Interviewer: The target is a DUF2783 domain-containing protein from Cyanobacteriota, possibly just one domain of it. The site is mostly helical and mixes greasy side chains with charged and polar ones. How does a nanobody cover the first kind while repaying the second for the water they lose?

The target sequence is MTTQAQISPQTDAYYSLIDQLLQCPSGSEPELLNQHRDLLDLQFVQTLLQVAAMLAHQDQQEASQFLVFIARELAQQLKASAQAVTNAE

The starting nanobody is QVQLVESGGGLVQTGGSLRLSCAASGRTISDYIMGWFRQAPGKEREFVSSISKSGSKAFYANSVKGRFTISRDNAKNTVYLQMNSLKAEDTAVYYCAAAENNPGDPGDISGYEYWGQGTQVTVSS

Designer: That has to be settled position by position. Every structure here is computed, and every change in binding reflects how a prediction model rates the mutant's interface, so nothing is measured. Numbering runs sequentially along each chain, without an antibody scheme. Each mutant is built on the best design so far, the incumbent, and compared with it.

Interviewer: Take K57R, in the nanobody's CDR2. The starting design has no reliable docked position, so Lys57 has no contacts to name. Is this something I'd regret ordering?

Designer: No, predicted binding improves, and this becomes the incumbent. Arg57 hydrogen-bonds to the backbone of the target's Leu22 and rests against its Phe66. Arginine keeps lysine's charge but adds a flat group with more hydrogen-bond donors, which probably suits a backbone carbonyl beside an aromatic ring.

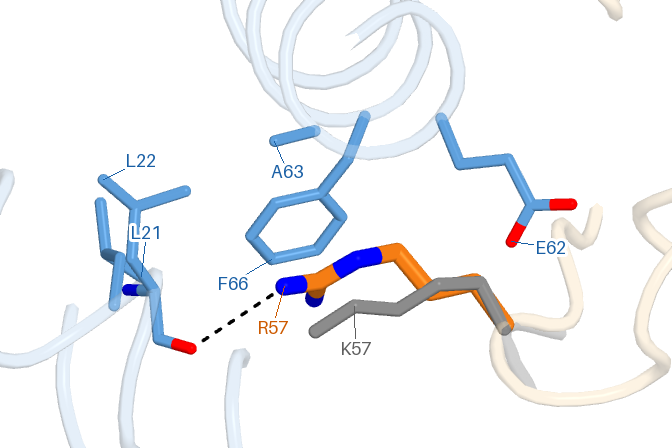
K57R near the target's Leu21, Leu22, Glu62 and Phe66, with the old side chain gray, the new one orange and target residues blue. In every panel, a dashed line is a polar contact in that particular model; the discussion ignores those that don't recur across predictions.

Interviewer: Now S52T in CDR2, with G104A and D105Y in CDR3. Ser52 lies against the target's Glu62, and Gly104 grazes its Gln65 and Val68. Asp105 contacts Val68 and forms a salt bridge with Arg72. Would this set mature affinity?

Designer: No, predicted affinity erodes sharply, and the model can no longer place the nanobody with confidence. Losing the salt bridge is a plausible cause, but three simultaneous substitutions leave the blame unassigned.

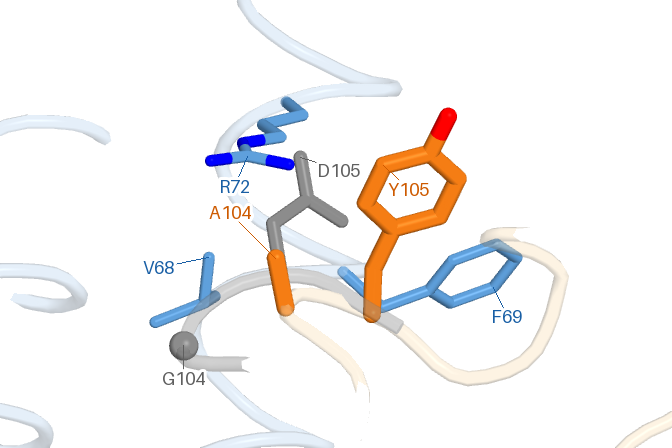
D105Y and G104A beside the target's Val68, Phe69 and Arg72.

Interviewer: What about G104L alone, at the glycine that skims the target's Gln65 and Val68? Is it neutral for binding?

Designer: Yes, about neutral in the prediction, so the incumbent stays. Leucine only skims the same residues, although the binder's Asn102 picks up a hydrogen bond to Gln65. There seems to be room here, but no pocket that leucine fills.

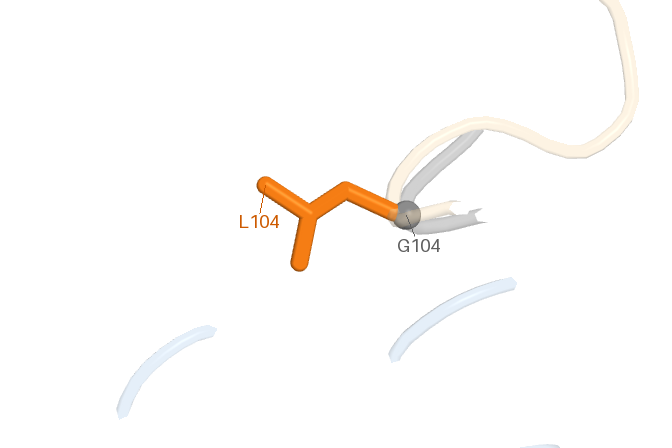
G104L, with no target residue close enough to be drawn.

Interviewer: In CDR2, Ser56 hydrogen-bonds to the target's Glu62. Would I regret S56I?

Designer: Probably; predicted binding gets far worse, with no dependable complex. Isoleucine cannot donate that bond, and it likely crowds the carboxylate with hydrocarbon.

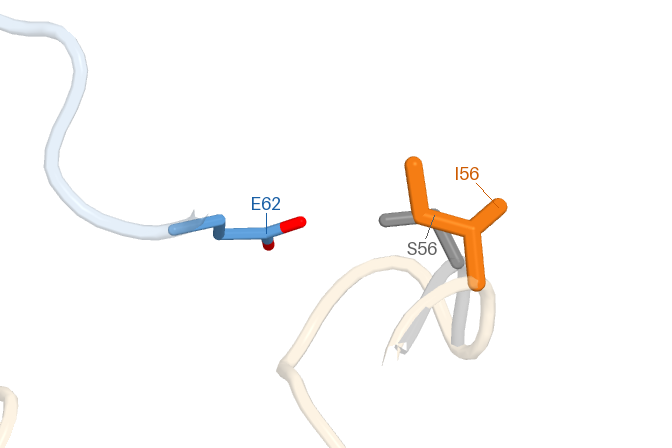
S56I next to the target's Glu62.

Interviewer: D105G removes the side chain that touches the target's Val68 and pairs with its Arg72. Is that an affinity-maturing change?

Designer: No, computed affinity falls steeply and the docking becomes uncertain. Glycine gives up both charge and contact, and may loosen the loop. It also suggests that losing Asp105 could have been enough to sink the earlier mutant containing D105Y.

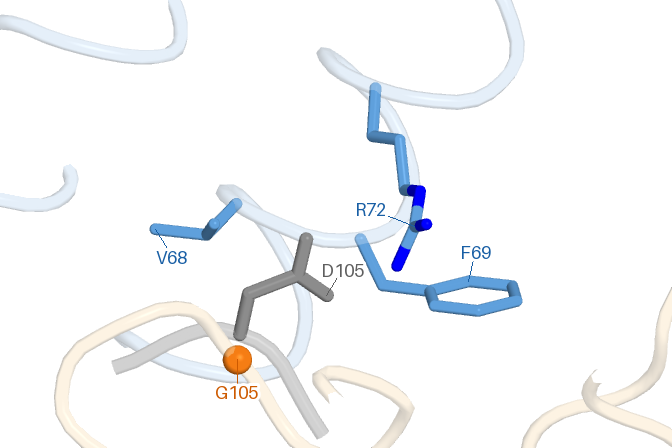
D105G with the target's Val68, Phe69 and Arg72.

Interviewer: Gly107, in CDR3, lightly brushes the target's Phe69 and Arg72. Is G107E neutral?

Designer: No, it's predicted to be severely detrimental, leaving no trustworthy binding mode. One might expect glutamate to pair with Arg72, but it would also sit near the Phe69 ring and the target's Glu73. My inference is that a negative charge is poorly accommodated there.

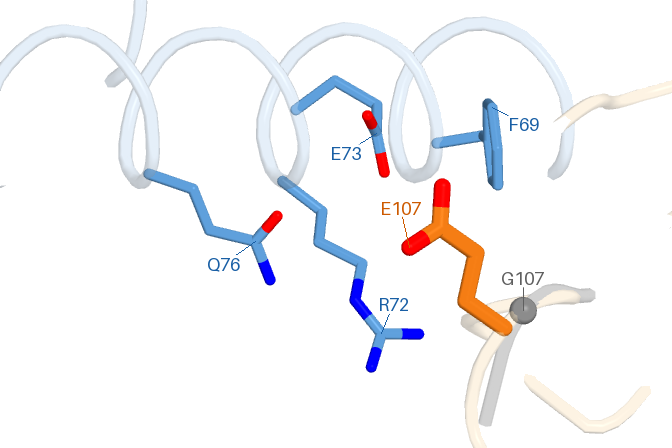
G107E among the target's Phe69, Arg72, Glu73 and Gln76.

Interviewer: Its neighbor Pro106 sits against the target's Gln65 and Phe69. Would ordering P106N be a mistake?

Designer: Probably; modelled binding is much worse, and no convincing complex forms. Proline offers a nonpolar ring and restrains the backbone. Asparagine does neither, so both the contact and the shape of CDR3 may suffer.

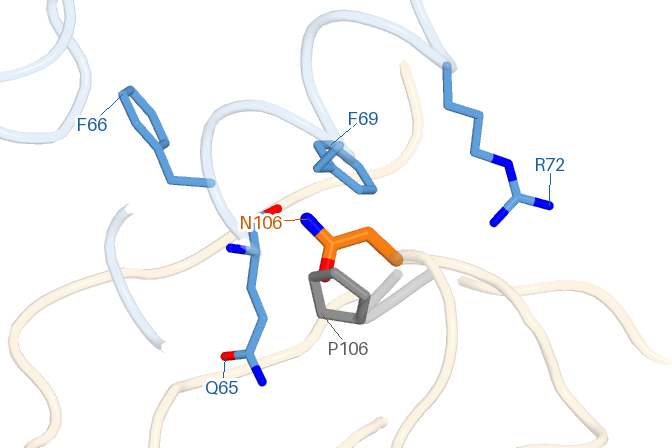
P106N facing the target's Gln65, Phe66, Phe69 and Arg72.

Interviewer: Back to Gly107 and its slight contact with the target's Phe69 and Arg72. Would G107A count as affinity maturation?

Designer: Yes, predicted affinity rises, and this is the new incumbent. Ala107 settles properly against both residues. Its methyl group probably fills a small gap without bringing in the charge that glutamate did.

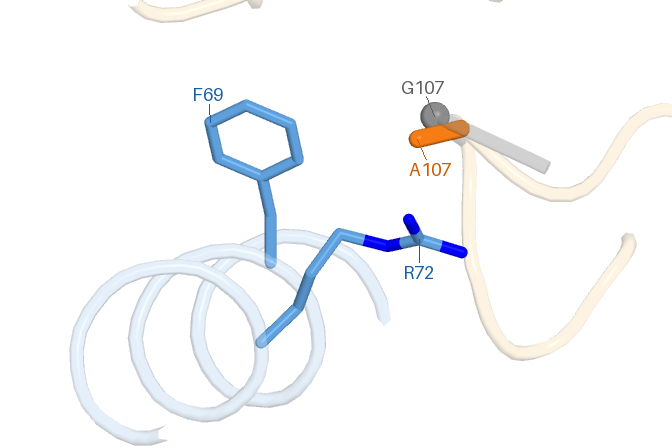
G107A alongside the target's Phe69 and Arg72.

Interviewer: S56L again replaces the serine that hydrogen-bonds to the target's Glu62. Is it neutral?

Designer: No, it's strongly detrimental in the model, which finds no secure placement. Leucine and isoleucine branch differently yet fare alike, pointing to a need for the hydroxyl, for a small side chain, or both.

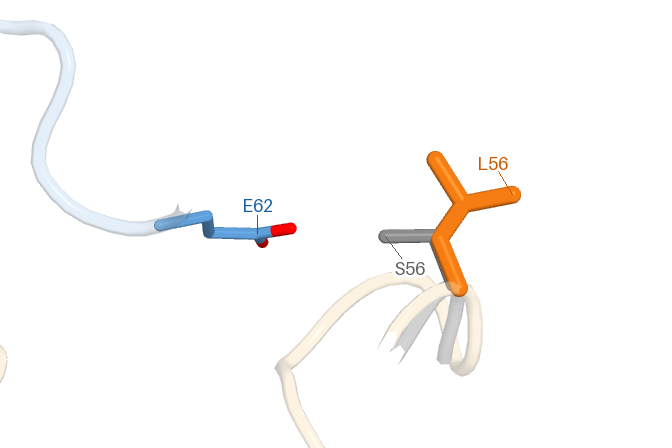
S56L close to the target's Glu62.

Interviewer: Consider S52E, S54D and P106N together. Both CDR2 serines hydrogen-bond to the target's Glu62, Ser54 through its backbone as well, while Pro106 contacts Gln65 and Phe69. Would I regret this mutant?

Designer: Probably; expected binding drops a long way, and the pose is unresolved. New carboxylates beside Glu62 ought to repel it. But P106N was already very damaging alone, so this cannot establish what either acid costs.

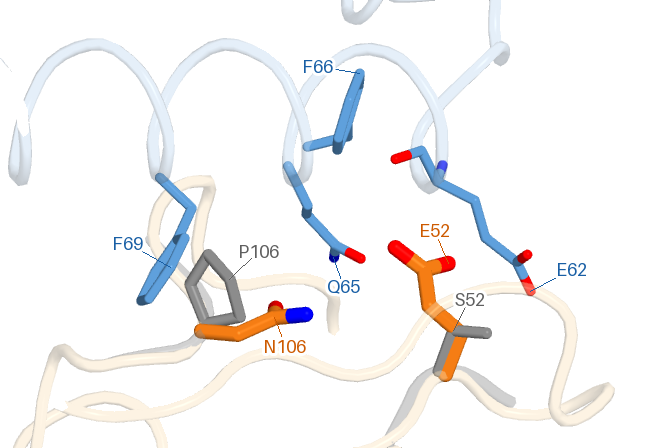
P106N and S52E with the target's Glu62, Gln65, Phe66 and Phe69.

Interviewer: S52L, by itself, replaces a serine that both touches and hydrogen-bonds to the target's Glu62. Does it mature affinity?

Designer: Yes, in the prediction it does, and it becomes the incumbent. Leu52 gives up the hydrogen bond but lies along both Glu62 and Gln65. The binder's Lys53 gains a backbone hydrogen bond to Glu62, and Arg57 gains bonds to the backbone of the target's Leu21 and Cys24. Leucine probably covers the hydrocarbon stems of those polar side chains and seats CDR2 better, while its neighbors satisfy the carboxylate.

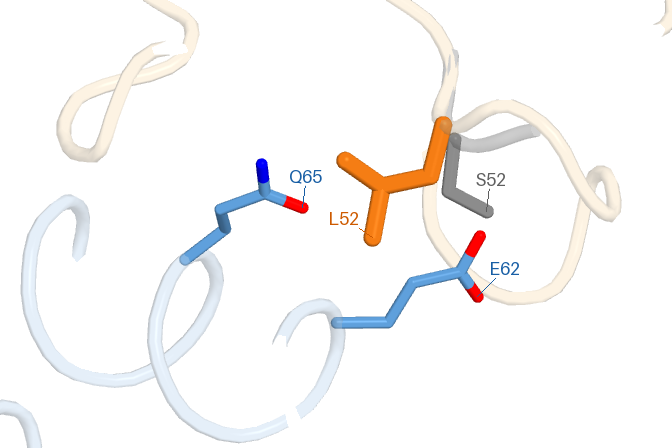
S52L beside the target's Glu62 and Gln65.

Interviewer: In CDR1, Ile33 only just reaches the target's Gln65. Is I33V neutral?

Designer: Yes, predicted binding is about the same, and Ile33 stays. Valine keeps the marginal contact. Arg57 loses its bonds to the target's Leu21 and Cys24 backbone without evident cost, so those bonds alone may not explain the gain from Leu52.

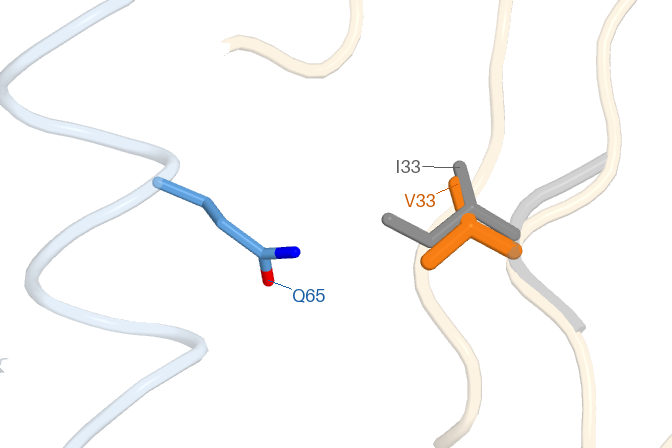
I33V near the target's Gln65.

Interviewer: Ala107 rests on the target's Phe69 and Arg72. Is A107Y an order I'd regret?

Designer: Not really; modelled binding is essentially unchanged, and the incumbent keeps alanine. Tyrosine contacts the same residues. Since so large a ring fits, glutamate's trouble was more likely charge than size, while a methyl seems to capture the available benefit.

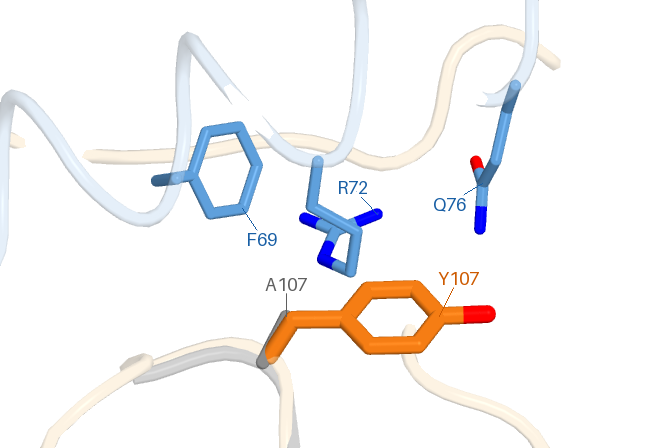
A107Y with the target's Phe69, Arg72 and Gln76.

Interviewer: Phe59, in CDR2, nestles against the target's Phe66 and Phe69. Would F59E mature affinity?

Designer: No, it greatly erodes predicted affinity, and the model loses confidence in the complex. The substitution takes a ring out of an aromatic cluster and offers a charge that would be costly to bury.

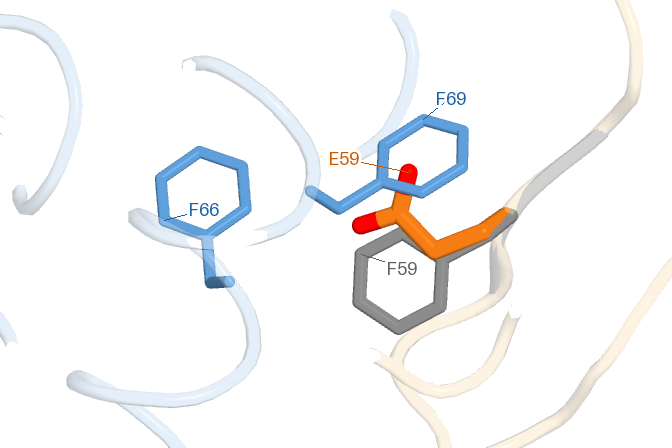
F59E opposite the target's Phe66 and Phe69.

Interviewer: Arg57 now hydrogen-bonds to the backbone of the target's Leu21, Leu22 and Cys24, contacts Ser26 and Phe66, and forms a salt bridge with Glu29. Is R57I neutral?

Designer: No, it's computed to be highly detrimental, with no reliable docking. Isoleucine lacks the reach, the donors and the charge. Lysine also gave no settled complex in the starting design, so the guanidinium group itself probably matters.

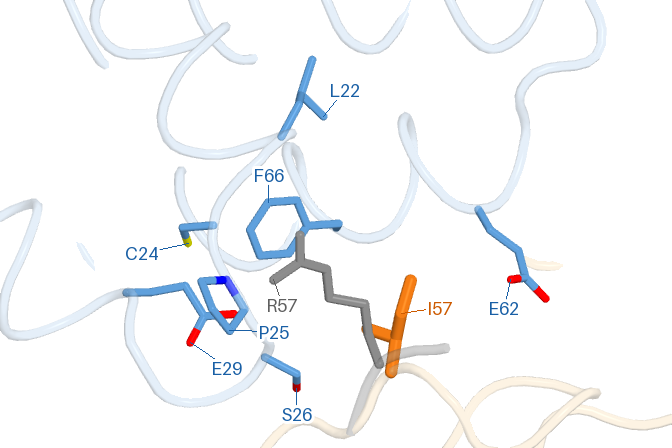
R57I amid the target's Leu22, Cys24, Ser26, Glu29 and Phe66.

Interviewer: Take P103T, G104T and D108E, all in CDR3. Pro103 makes a backbone hydrogen bond to the target's Gln65. Gly104 grazes its Gln61, Gln65 and Val68, and Asp108 is at the fringe of its Arg72. Would I regret these?

Designer: No, predicted binding improves, and all three enter the incumbent. Thr103 keeps the backbone bond, Thr104 leans on Val68, and Glu108 forms a salt bridge with Arg72. The binder's Asn101 gains backbone hydrogen bonds to Gln61 and Gln65, while Asn102 loses its contact with Gln61 and its bond to Gln65. Glutamate's longer reach and threonine's added contact are both plausible contributors, but no substitution can be credited separately.

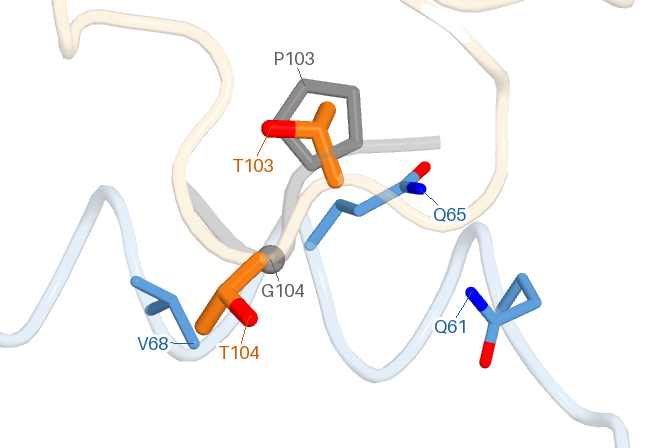
G104T and P103T by the target's Gln61, Gln65 and Val68.

Interviewer: F59Y adds a hydroxyl to the ring that sits on the target's Phe66 and Phe69. Is that an affinity-maturing change?

Designer: No, predicted affinity is far lower, and Phe59 stays. Tyr59 still touches Phe69 but loses Phe66, and Arg57 loses its bonds to the backbone of the target's Leu21, Leu22 and Cys24. The hydroxyl probably fits badly in this nonpolar cluster and shifts CDR2.

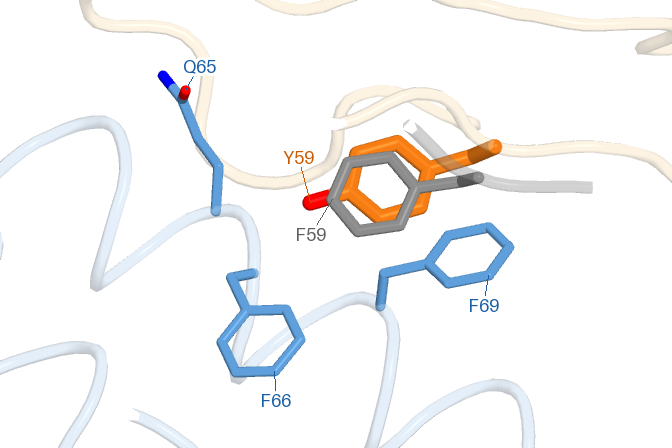
F59Y with the target's Gln65, Phe66 and Phe69.

Interviewer: Which design comes out best overall?

Designer: The one carrying S52L, K57R, P103T, G104T, G107A and D108E. Its modelled interface is confident, and its predicted binding is far better than the starting design's.

Its sequence is QVQLVESGGGLVQTGGSLRLSCAASGRTISDYIMGWFRQAPGKEREFVSSILKSGSRAFYANSVKGRFTISRDNAKNTVYLQMNSLKAEDTAVYYCAAAENNTTDPAEISGYEYWGQGTQVTVSS

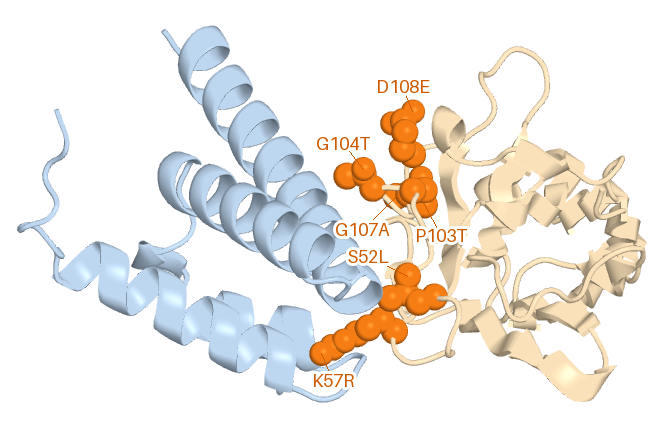
The whole final complex, with the target pale blue, the binder pale orange and side chains that differ from the start as orange spheres.

Interviewer: So what does this target want from a binder?

Designer: The predictions favor nonpolar cover for its Phe66 and Phe69, with polar partners arranged around them. In CDR2, that means phenylalanine at 59 and arginine at 57, reaching the target's Glu29 and the backbone around its Leu22. The target's Glu62 takes hydrogen bonds from the binder's Ser54 and Ser56, with Leu52 lying alongside.

In CDR3, they favor proline at 106, an uncharged contact at 107, where alanine suffices, and aspartate at 105 for the target's Arg72. Glu108 joins that pairing, though its separate worth is unknown. The framework's Phe47 and Lys65 meet the target's Phe69 and Glu73 respectively, but neither is tested.

They disfavor bulky hydrophobes at 56, glutamate at 107, added polarity at 59, and giving up Arg57, Asp105 or Pro106. Even a single hydroxyl can matter where the modelled fit is close.